Researcher: The target is the bacterial RNA-binding protein KhpA: MSDDVVEGVADELDDDEAPAPTAEDVLAYLVESLVDDPDSVEIDSVEGRRGVSLEVRVAAGDMGRVIGRRGRMANAIRTVVRAAAVKDGVATDVDFVD

The starting antibody Fv, numbered sequentially along each chain, is: VH: QVQLVQSGAEVKKPGSSVKVSCKASGYIFEVHWMSWVRQAPGQGLEWMGRIKAFFEKTNYAQKFQGRVTITADKSTSTAYMELSSLRSEDTAVYYCARGRISLNPFDAFDYWGQGTTVTVSS VL: QSVLTQPPSASGTPGQRVTISCSGSSSNIGSNDVNWYQQLPGTAPKLLIYDNNQRRRGVPDRFSGSKSGTSASLAISGLQSEDEADYYCAAADSSTKATVFGGGIKLTVL

Computed backbone of the complex, before any changes:
Amino acid sequence: MSDDVVEGVADELDDDEAPAPTAEDVLAYLVESLVDDPDSVEIDSVEGRRGVSLEVRVAAGDMGRVIGRRGRMANAIRTVVRAAAVKDGVATDVDFVD
Amino acid sequence: QVQLVQSGAEVKKPGSSVKVSCKASGYIFEVHWMSWVRQAPGQGLEWMGRIKAFFEKTNYAQKFQGRVTITADKSTSTAYMELSSLRSEDTAVYYCARGRISLNPFDAFDYWGQGTTVTVSS
Amino acid sequence: QSVLTQPPSASGTPGQRVTISCSGSSSNIGSNDVNWYQQLPGTAPKLLIYDNNQRRRGVPDRFSGSKSGTSASLAISGLQSEDEADYYCAAADSSTKATVFGGGIKLTVL
Repeated sequence: MSDDVVEGVADELDDDEAPAPTAEDVLAYLVESLVDDPDSVEIDSVEGRRGVSLEVRVAAGDMGRVIGRRGRMANAIRTVVRAAAVKDGVATDVDFVD
Repeated sequence: QVQLVQSGAEVKKPGSSVKVSCKASGYIFEVHWMSWVRQAPGQGLEWMGRIKAFFEKTNYAQKFQGRVTITADKSTSTAYMELSSLRSEDTAVYYCARGRISLNPFDAFDYWGQGTTVTVSS
Repeated sequence: QSVLTQPPSASGTPGQRVTISCSGSSSNIGSNDVNWYQQLPGTAPKLLIYDNNQRRRGVPDRFSGSKSGTSASLAISGLQSEDEADYYCAAADSSTKATVFGGGIKLTVL
């Protein structure tokens, strides 16, 4: 049987290729709101044993904005992204990488 | 579930303009690139341009530069494509298509609208 | 015409393997990932393969993609009558900052 007949139903179930699509989109929104150079923002999803790791890269001049004083912005971002990940059905972790 | 729903068919005279809408639902509209792709009868797919609604950043295919305007309304999660100075060669089905990865303007199109037929008759 | 070159048609019989080619240049396929779309008559295109060889969820493993140099291929093994459709390759073109398509290939299942 061709998957095209069956896939119409599967596509309507909104199964994205990304392992945590809601979490990833929320993360993109938050980071793009904070940075001066949004074109340099990269987010990668990596599946692991504990769930999905979302790795964020920003321009060097923007890292302070996404981390914040004493890491407060980074922790706020992690909290909001974890809440979004409930909709994806997975645990998430956000890592700001150089 | 991701859905892209386009406005209805249009019949236009040469020299006029058409504006096609694409209402998105099921995802965060403004962080995904949205492209417009057309297909003339019996012909292949032709990319026209794209928009990132978050910043209203656009890129247009050189062929359409100066005739196409792509816009977005973040409050209604709706993208628009306007094509001016219509010719009979612009008779086509016009599709909106979502970029798969929220940050990559060049990614594959994972969801497509149903298409809008625009007929330009002299 | 189309920036990427595909043969206009291909055919096969049920159970056979067919390979659909797509040829480009260094500024598009040579530098960027290739995606493949299936279009059934009267419908919107549908993503089959992204990033050269990654199947979209729900696409059977008899569909496979590959890329070498400035060329890409879509292979369909175990051909079925439902595979009769038009198939398009696509890639970014770094020189124009555009997405470019092949002209499409009509696959007929005999």

Modeller: All structures and binding outcomes here are computational estimates, and none has been measured.

Researcher: Does heavy p.Ile28Leu with light p.Arg56His strengthen the binder's hold on the target?

Modeller: No, predicted binding gets weaker. Neither this mutant nor the starting design settles into a reliable pose, so contacts cannot explain the result. The starting design remains the parent.

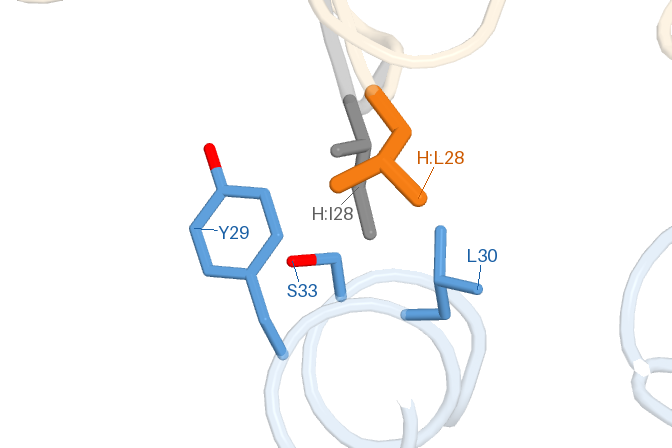
Heavy p.Ile28Leu, with the old binder laid onto the new pose, showing the old side chain in gray, the new one in orange and target Tyr29, Leu30 and Ser33 in blue. Throughout, dashed lines are the polar contacts of just the one model drawn; some don't hold up in repeat predictions, and the text doesn't count them.

Researcher: What happens when the binder carries heavy p.Gly26Met?

Modeller: Binding is predicted to improve, and this mutant becomes the parent. Met26, in CDR-H1, makes no lasting contact with the target. Replacing a flexible glycine may help indirectly, by restricting the loop's shape.

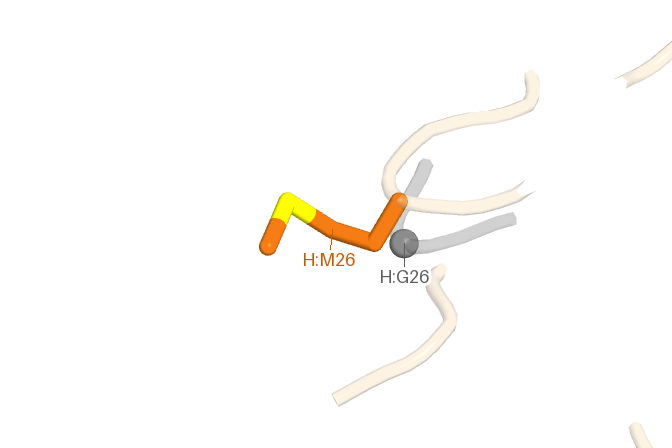
Heavy p.Gly26Met, with no target residue near enough to draw.

Researcher: Suppose heavy p.Leu103Arg and p.Ala108Thr are introduced. What happens to binding?

Modeller: It is expected to improve greatly, and both CDR-H3 substitutions carry forward. Heavy Leu103 rests against target Ala28, Glu32, Val41 and Ile43, whereas Arg103 makes a backbone hydrogen bond to target Asp44. Heavy position 108 has no consistent contact before or after.

The pose shifts: heavy Ile28 gains a backbone hydrogen bond to target Asp25, and heavy Ile101 meets target Ala28 and Ile43. Heavy His32 and light Arg56 lose their packing against target Asp25 and Glu17, respectively. Arginine may suit this acidic surface, but neither substitution can be credited alone.

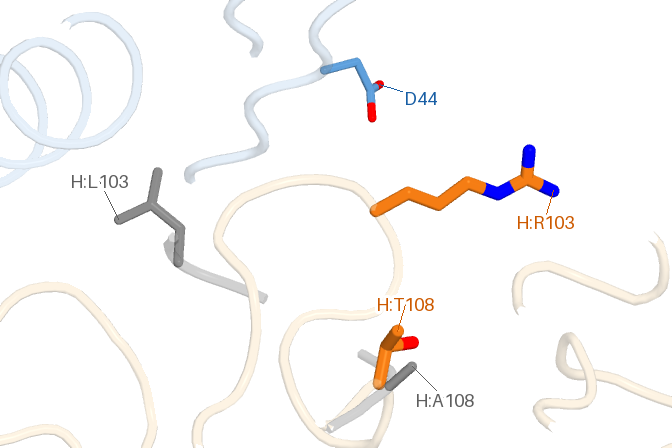
Heavy p.Leu103Arg and p.Ala108Thr with target Asp44, the old binder laid onto the new pose.

Researcher: Does heavy p.Phe55Tyr with heavy p.Lys57Tyr improve binding?

Modeller: No, it makes predicted binding far worse. In CDR-H2, Tyr55 keeps phenylalanine's packing against target Glu32 and Pro38 and adds a hydrogen bond to the Glu32 backbone. Heavy Tyr57, however, gives up lysine's salt bridge to target Asp39, plausibly a costly loss. Contacts with target Tyr29, Ile43 and Ser45 also drop away.

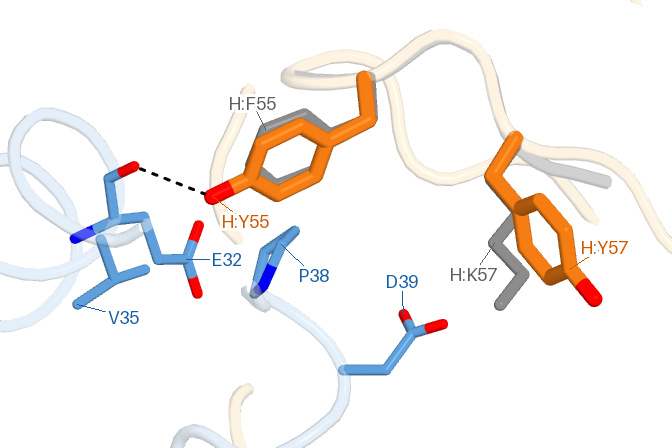
Heavy p.Phe55Tyr and p.Lys57Tyr with target Glu32, Val35, Pro38 and Asp39.

Researcher: Do heavy p.Phe54His and p.Ile101Ala strengthen the hold?

Modeller: No, modelled binding stays roughly where it is, and the parent is kept. Heavy Phe54 lies against target Tyr29, Glu32 and Ser33; His54 packs against Tyr29 and Glu32 and hydrogen-bonds to Glu32 and Ser33. Heavy Ala101 only grazes the target, giving up isoleucine's packing against Glu24, Ala28 and Ile43. Heavy Arg98 gains a salt bridge to target Asp16, while heavy Ser102 loses hydrogen bonds to the target backbone. Gains and losses may cancel.

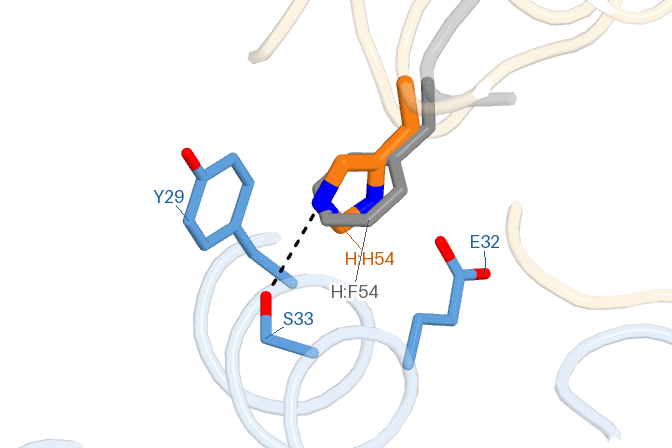
Heavy p.Phe54His with target Tyr29, Glu32 and Ser33.

Researcher: What happens with heavy p.Phe55Asn and p.Ile101Val?

Modeller: Predicted binding improves, making this mutant the parent. Heavy Asn55 exchanges the ring's packing against target Glu32 and Pro38 for a hydrogen bond to Asp39, a natural partner for an amide. The smaller heavy Val101 keeps only the packing against target Ile43. As the pose shifts, heavy His32 settles against target Asp25, and heavy Phe54 leaves target Tyr29 and gains Pro38. Either substitution could be responsible, or both.

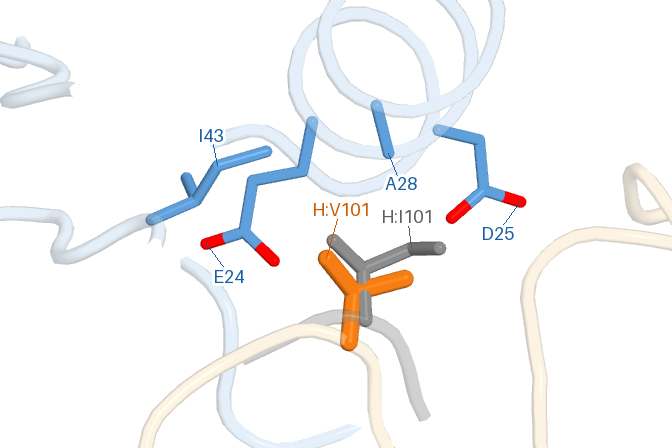
Heavy p.Ile101Val with target Glu24, Asp25, Ala28 and Ile43.

Researcher: Suppose heavy p.Ile28Leu and light p.Arg56Tyr go in together. What follows?

Modeller: Binding is expected to weaken sharply. Heavy Leu28 keeps the contacts with target Asp25 but trades Val26 for Tyr29. In CDR-L2, Tyr56 loses arginine's salt bridge to target Glu17 and merely brushes Asp16. The shifted pose gives heavy Arg103 a salt bridge to target Asp44, apparently too little compensation, as heavy His32 and Val101 also lose their packing.

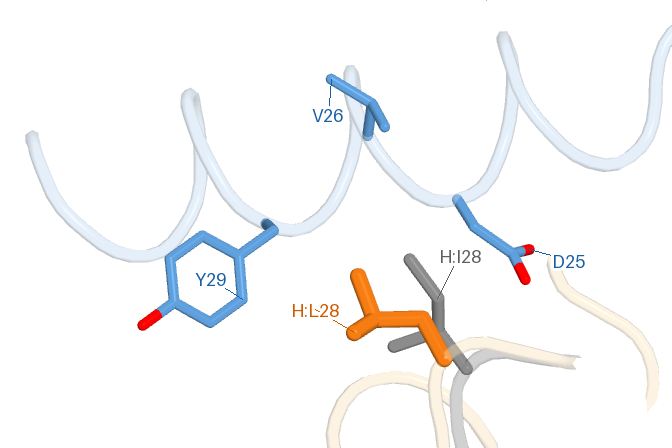
Heavy p.Ile28Leu with target Asp25, Val26 and Tyr29.

Researcher: Do heavy p.Ile28Phe and p.Lys57Arg improve binding?

Modeller: No, computed binding is much worse. Heavy Phe28 retains isoleucine's contacts with target Asp25 and Val26, and heavy Arg57 keeps the salt bridge to target Asp39 while adding packing there. The pose moves, but these contacts do not explain the drop.

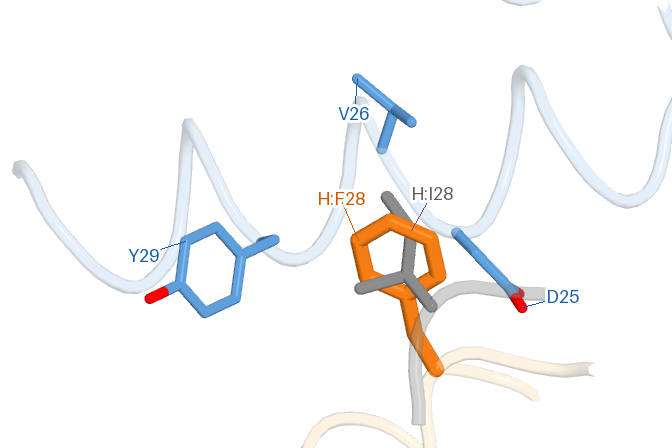
Heavy p.Ile28Phe with target Asp25, Val26 and Tyr29.

Researcher: Does light p.Arg56Gly strengthen the hold?

Modeller: No, predicted binding weakens. Glycine has no side chain to replace arginine's packing and salt bridge with target Glu17, and the pose shifts. This lone substitution suggests that a positive charge is useful beside the target's acidic loop, though added flexibility could also contribute.

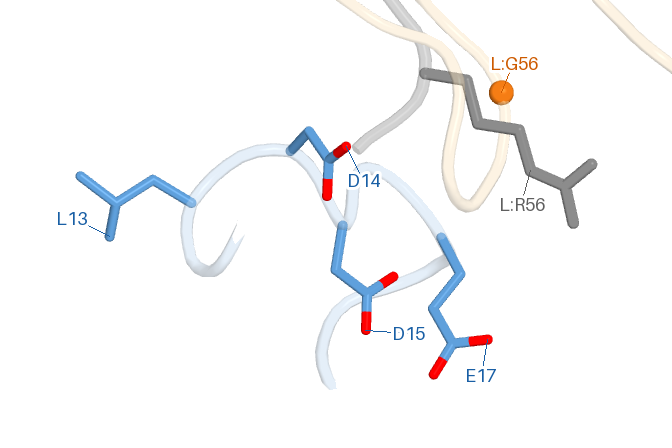
Light p.Arg56Gly with target Leu13, Asp14, Asp15 and Glu17.

Researcher: What happens when the binder carries heavy p.His32Arg and p.Arg103Gly?

Modeller: Modelled binding deteriorates greatly. Heavy Arg32 forms a salt bridge to target Asp25 in place of histidine's hydrogen bond and packing. Heavy position 103 only skims the target strand around Ile43, before and after. The pose shifts, bringing light Arg56 against target Asp15. Histidine's fit may matter more than added charge, or glycine may loosen CDR-H3.

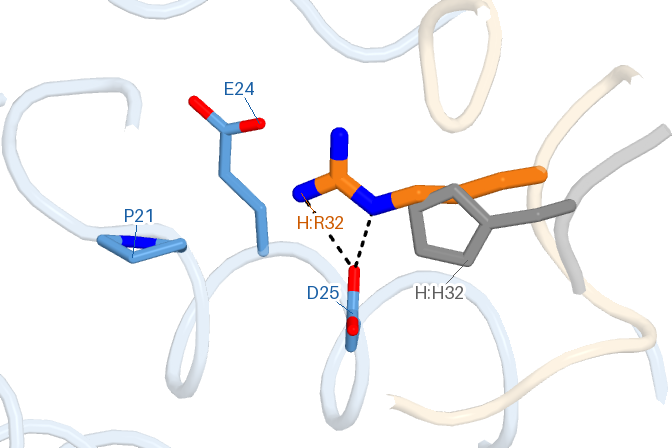
Heavy p.His32Arg with target Pro21, Glu24 and Asp25.

Researcher: Suppose the substitutions are heavy p.Tyr27Glu and light p.Arg56Leu. How does binding respond?

Modeller: It is predicted to weaken greatly, with no dependable pose. In the parent, heavy Tyr27 of CDR-H1 just reaches target Asp25, so glutamate there might be repelled. Light Leu56, being uncharged, cannot keep the salt bridge to target Glu17.

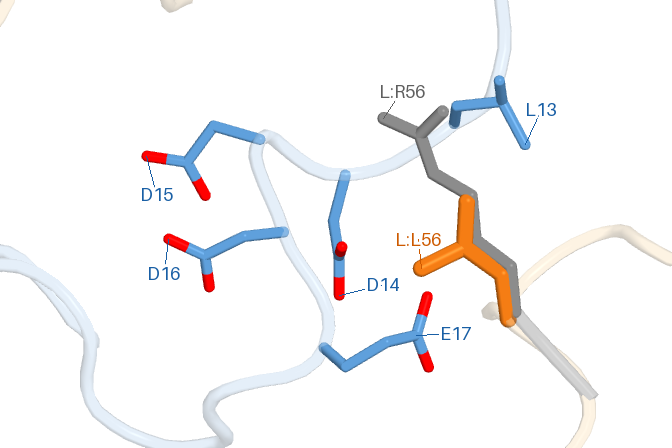
Light p.Arg56Leu, laid onto the parent's pose, with target Leu13, Asp14, Asp15, Asp16 and Glu17.

Researcher: Does heavy p.Val31Arg with light p.Arg56Thr improve binding?

Modeller: No, the prediction is far worse, and the mutant cannot be placed reliably. Heavy Val31, in CDR-H1, nestles against Asp25, Ala28 and Tyr29 on the target helix, where arginine may be too bulky. Light Thr56 also removes the charge that pairs with target Glu17.

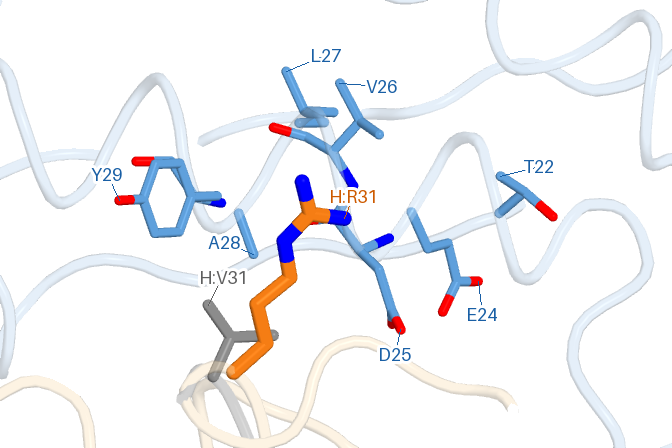
Heavy p.Val31Arg, laid onto the parent's pose, with target residues including Asp25, Ala28 and Tyr29.

Researcher: Does heavy p.Val101Leu strengthen the hold?

Modeller: No, computed binding gets weaker. Valine sits against target Ile43, whereas leucine lies against Glu24, Asp25 and Ala28 on the helix. The pose shifts, and heavy His32 loses its packing against target Asp25. Leucine branches farther from the backbone than valine or isoleucine, which may nudge the binder out of register.

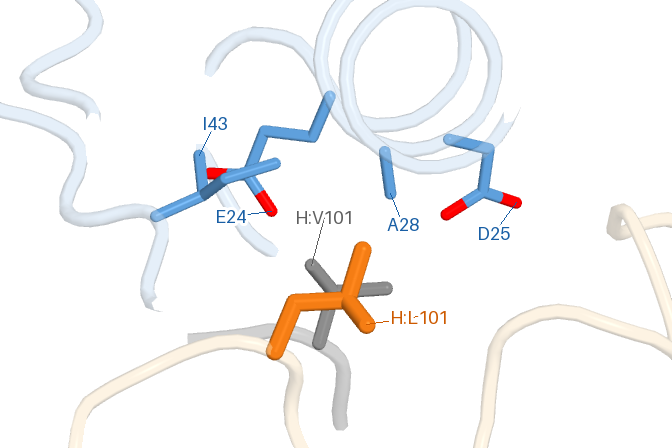
Heavy p.Val101Leu with target Glu24, Asp25, Ala28 and Ile43.

Researcher: What happens with heavy p.Val31Ile and p.Lys57Arg?

Modeller: Predicted binding falls steeply, and the pose is too uncertain to give new contacts. Both substitutions preserve chemistry but add size, which might disturb the fit of heavy position 31 against the target helix, or of heavy position 57 against target Asp39. Their effects cannot be separated.

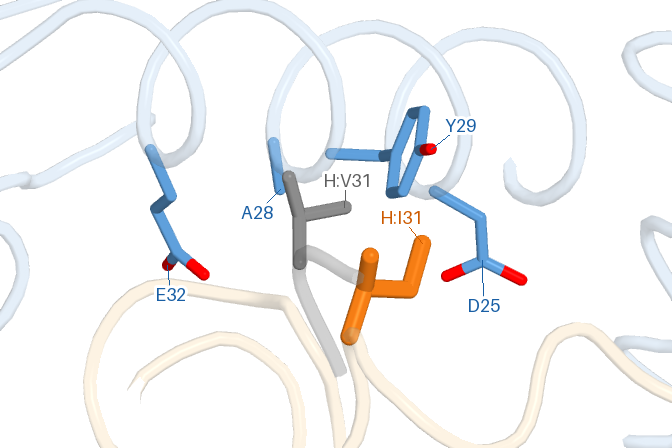
Heavy p.Val31Ile with target Asp25, Ala28, Tyr29 and Glu32.

Researcher: Suppose heavy p.Val101Gln and light p.Arg57Glu are introduced. What then?

Modeller: Binding is expected to be much weaker, and no clear pose emerges. Heavy Gln101 puts a polar group where valine meets the hydrophobic target Ile43. Light Arg57, in CDR-L2, rests against target Asp14, so reversing its charge probably brings repulsion.

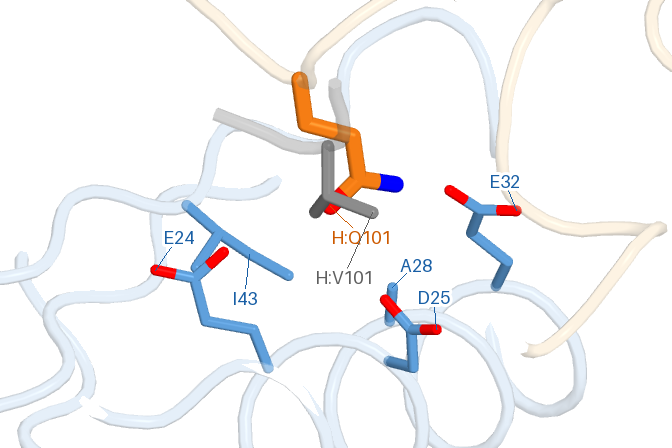
Heavy p.Val101Gln, laid onto the parent's pose, with target Glu24, Asp25, Ala28, Glu32 and Ile43.

Researcher: Do heavy p.Val31Leu and p.Asp110Glu improve binding?

Modeller: No, they make modelled binding far worse and leave the pose unresolved. Heavy Leu31 may crowd the helix surface that valine fits. Heavy Asp110, in CDR-H3, already lies near the like-charged target Asp16, and a longer glutamate could bring those charges closer.

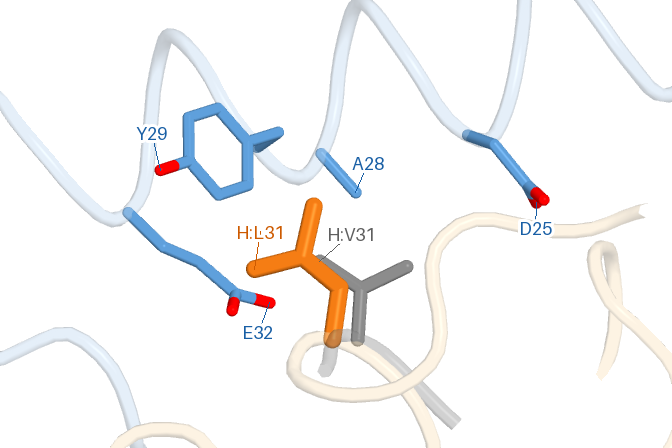
Heavy p.Val31Leu, laid onto the parent's pose, with target Asp25, Ala28, Tyr29 and Glu32.

Researcher: Do light p.Tyr50Pro and p.Arg57Glu strengthen the hold?

Modeller: No, predicted binding gets far weaker, with no trustworthy pose. Light Tyr50, a framework residue, lies against target Glu17. Proline removes that aromatic surface and may distort the backbone beside CDR-L2, while light Glu57 would put an acid where arginine meets target Asp14.

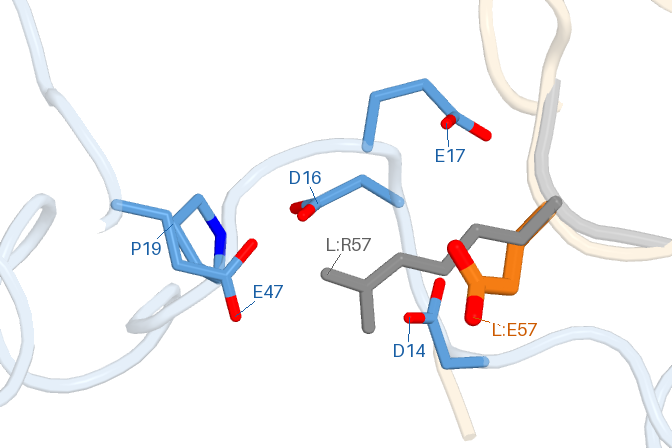
Light p.Arg57Glu, laid onto the parent's pose, with target Asp14, Asp16, Glu17, Pro19 and Glu47.

Researcher: What happens when the binder carries light p.Arg56Tyr alone?

Modeller: Binding is predicted to deteriorate. Tyrosine loses the salt bridge and packing with target Glu17 and finds no stable replacement. In the shifted pose, heavy Ser102 gains a hydrogen bond to target Glu32, but heavy Val101 leaves target Ile43. The drop is smaller than when heavy p.Ile28Leu accompanies it on the same parent, suggesting that the leucine has its own cost.

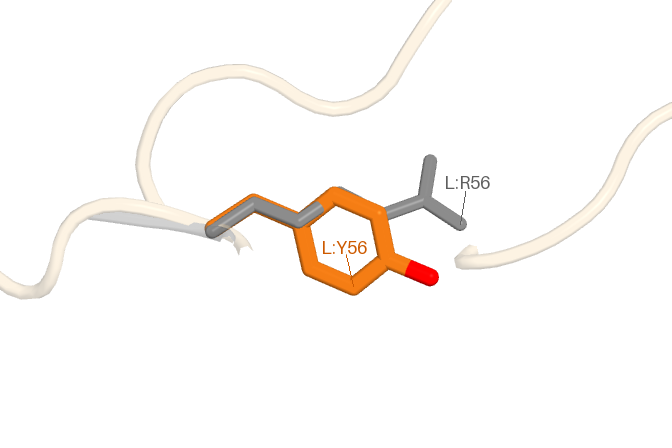
Light p.Arg56Tyr, with the old binder laid onto the new pose and no target residue near enough to draw.

Researcher: Which design ranks highest overall?

Modeller: The one carrying heavy p.Gly26Met, p.Phe55Asn, p.Ile101Val, p.Leu103Arg and p.Ala108Thr, with the light chain unchanged. It is predicted to bind far better than the starting design, through a confidently modelled interface.

Its sequence is: VH: QVQLVQSGAEVKKPGSSVKVSCKASMYIFEVHWMSWVRQAPGQGLEWMGRIKAFNEKTNYAQKFQGRVTITADKSTSTAYMELSSLRSEDTAVYYCARGRVSRNPFDTFDYWGQGTTVTVSS VL: QSVLTQPPSASGTPGQRVTISCSGSSSNIGSNDVNWYQQLPGTAPKLLIYDNNQRRRGVPDRFSGSKSGTSASLAISGLQSEDEADYYCAAADSSTKATVFGGGIKLTVL

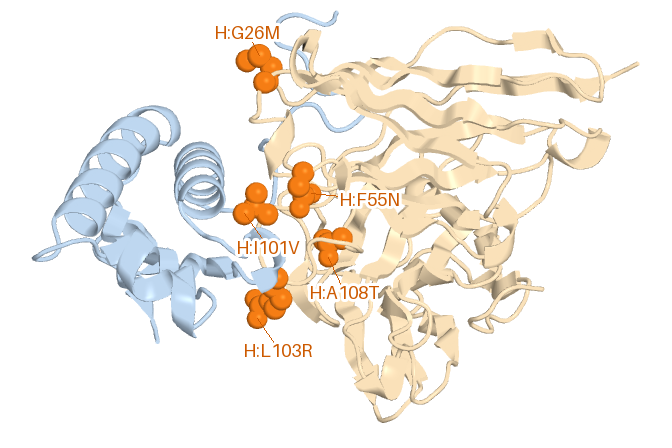
The final complex, with the target pale blue, the binder pale orange and side chains that differ from the start as orange spheres.

Researcher: What does this target want from a binder?

Modeller: The predictions favor positive side chains placed against its acids: light Arg56 at target Glu17, light Arg57 at target Asp14, heavy Lys52 at target Glu32 and heavy Lys57 at target Asp39. Light Arg56 has the clearest support, since every replacement tried fares worse, alone or in a pair.

Along the target helix and neighboring strand, they favor compact, beta-branched hydrophobic residues: heavy Ile28 at target Asp25 and Val26, heavy Val31 at target Asp25, Ala28 and Tyr29, and heavy Val101 at target Ile43. Heavy His32 and Asn55 supply hydrogen bonds to target Asp25 and Asp39, respectively, while heavy Phe54 and light Tyr50 add aromatic packing.

They disfavor removing the arginine at light 56 or placing leucine at heavy 101. Paired substitutions, which are less conclusive, also argue against enlarging heavy Val31, replacing heavy Ile28 or Lys57, and adding acids near the target's own. Even on this acidic surface, arginine is not favored everywhere: shape appears to matter alongside charge.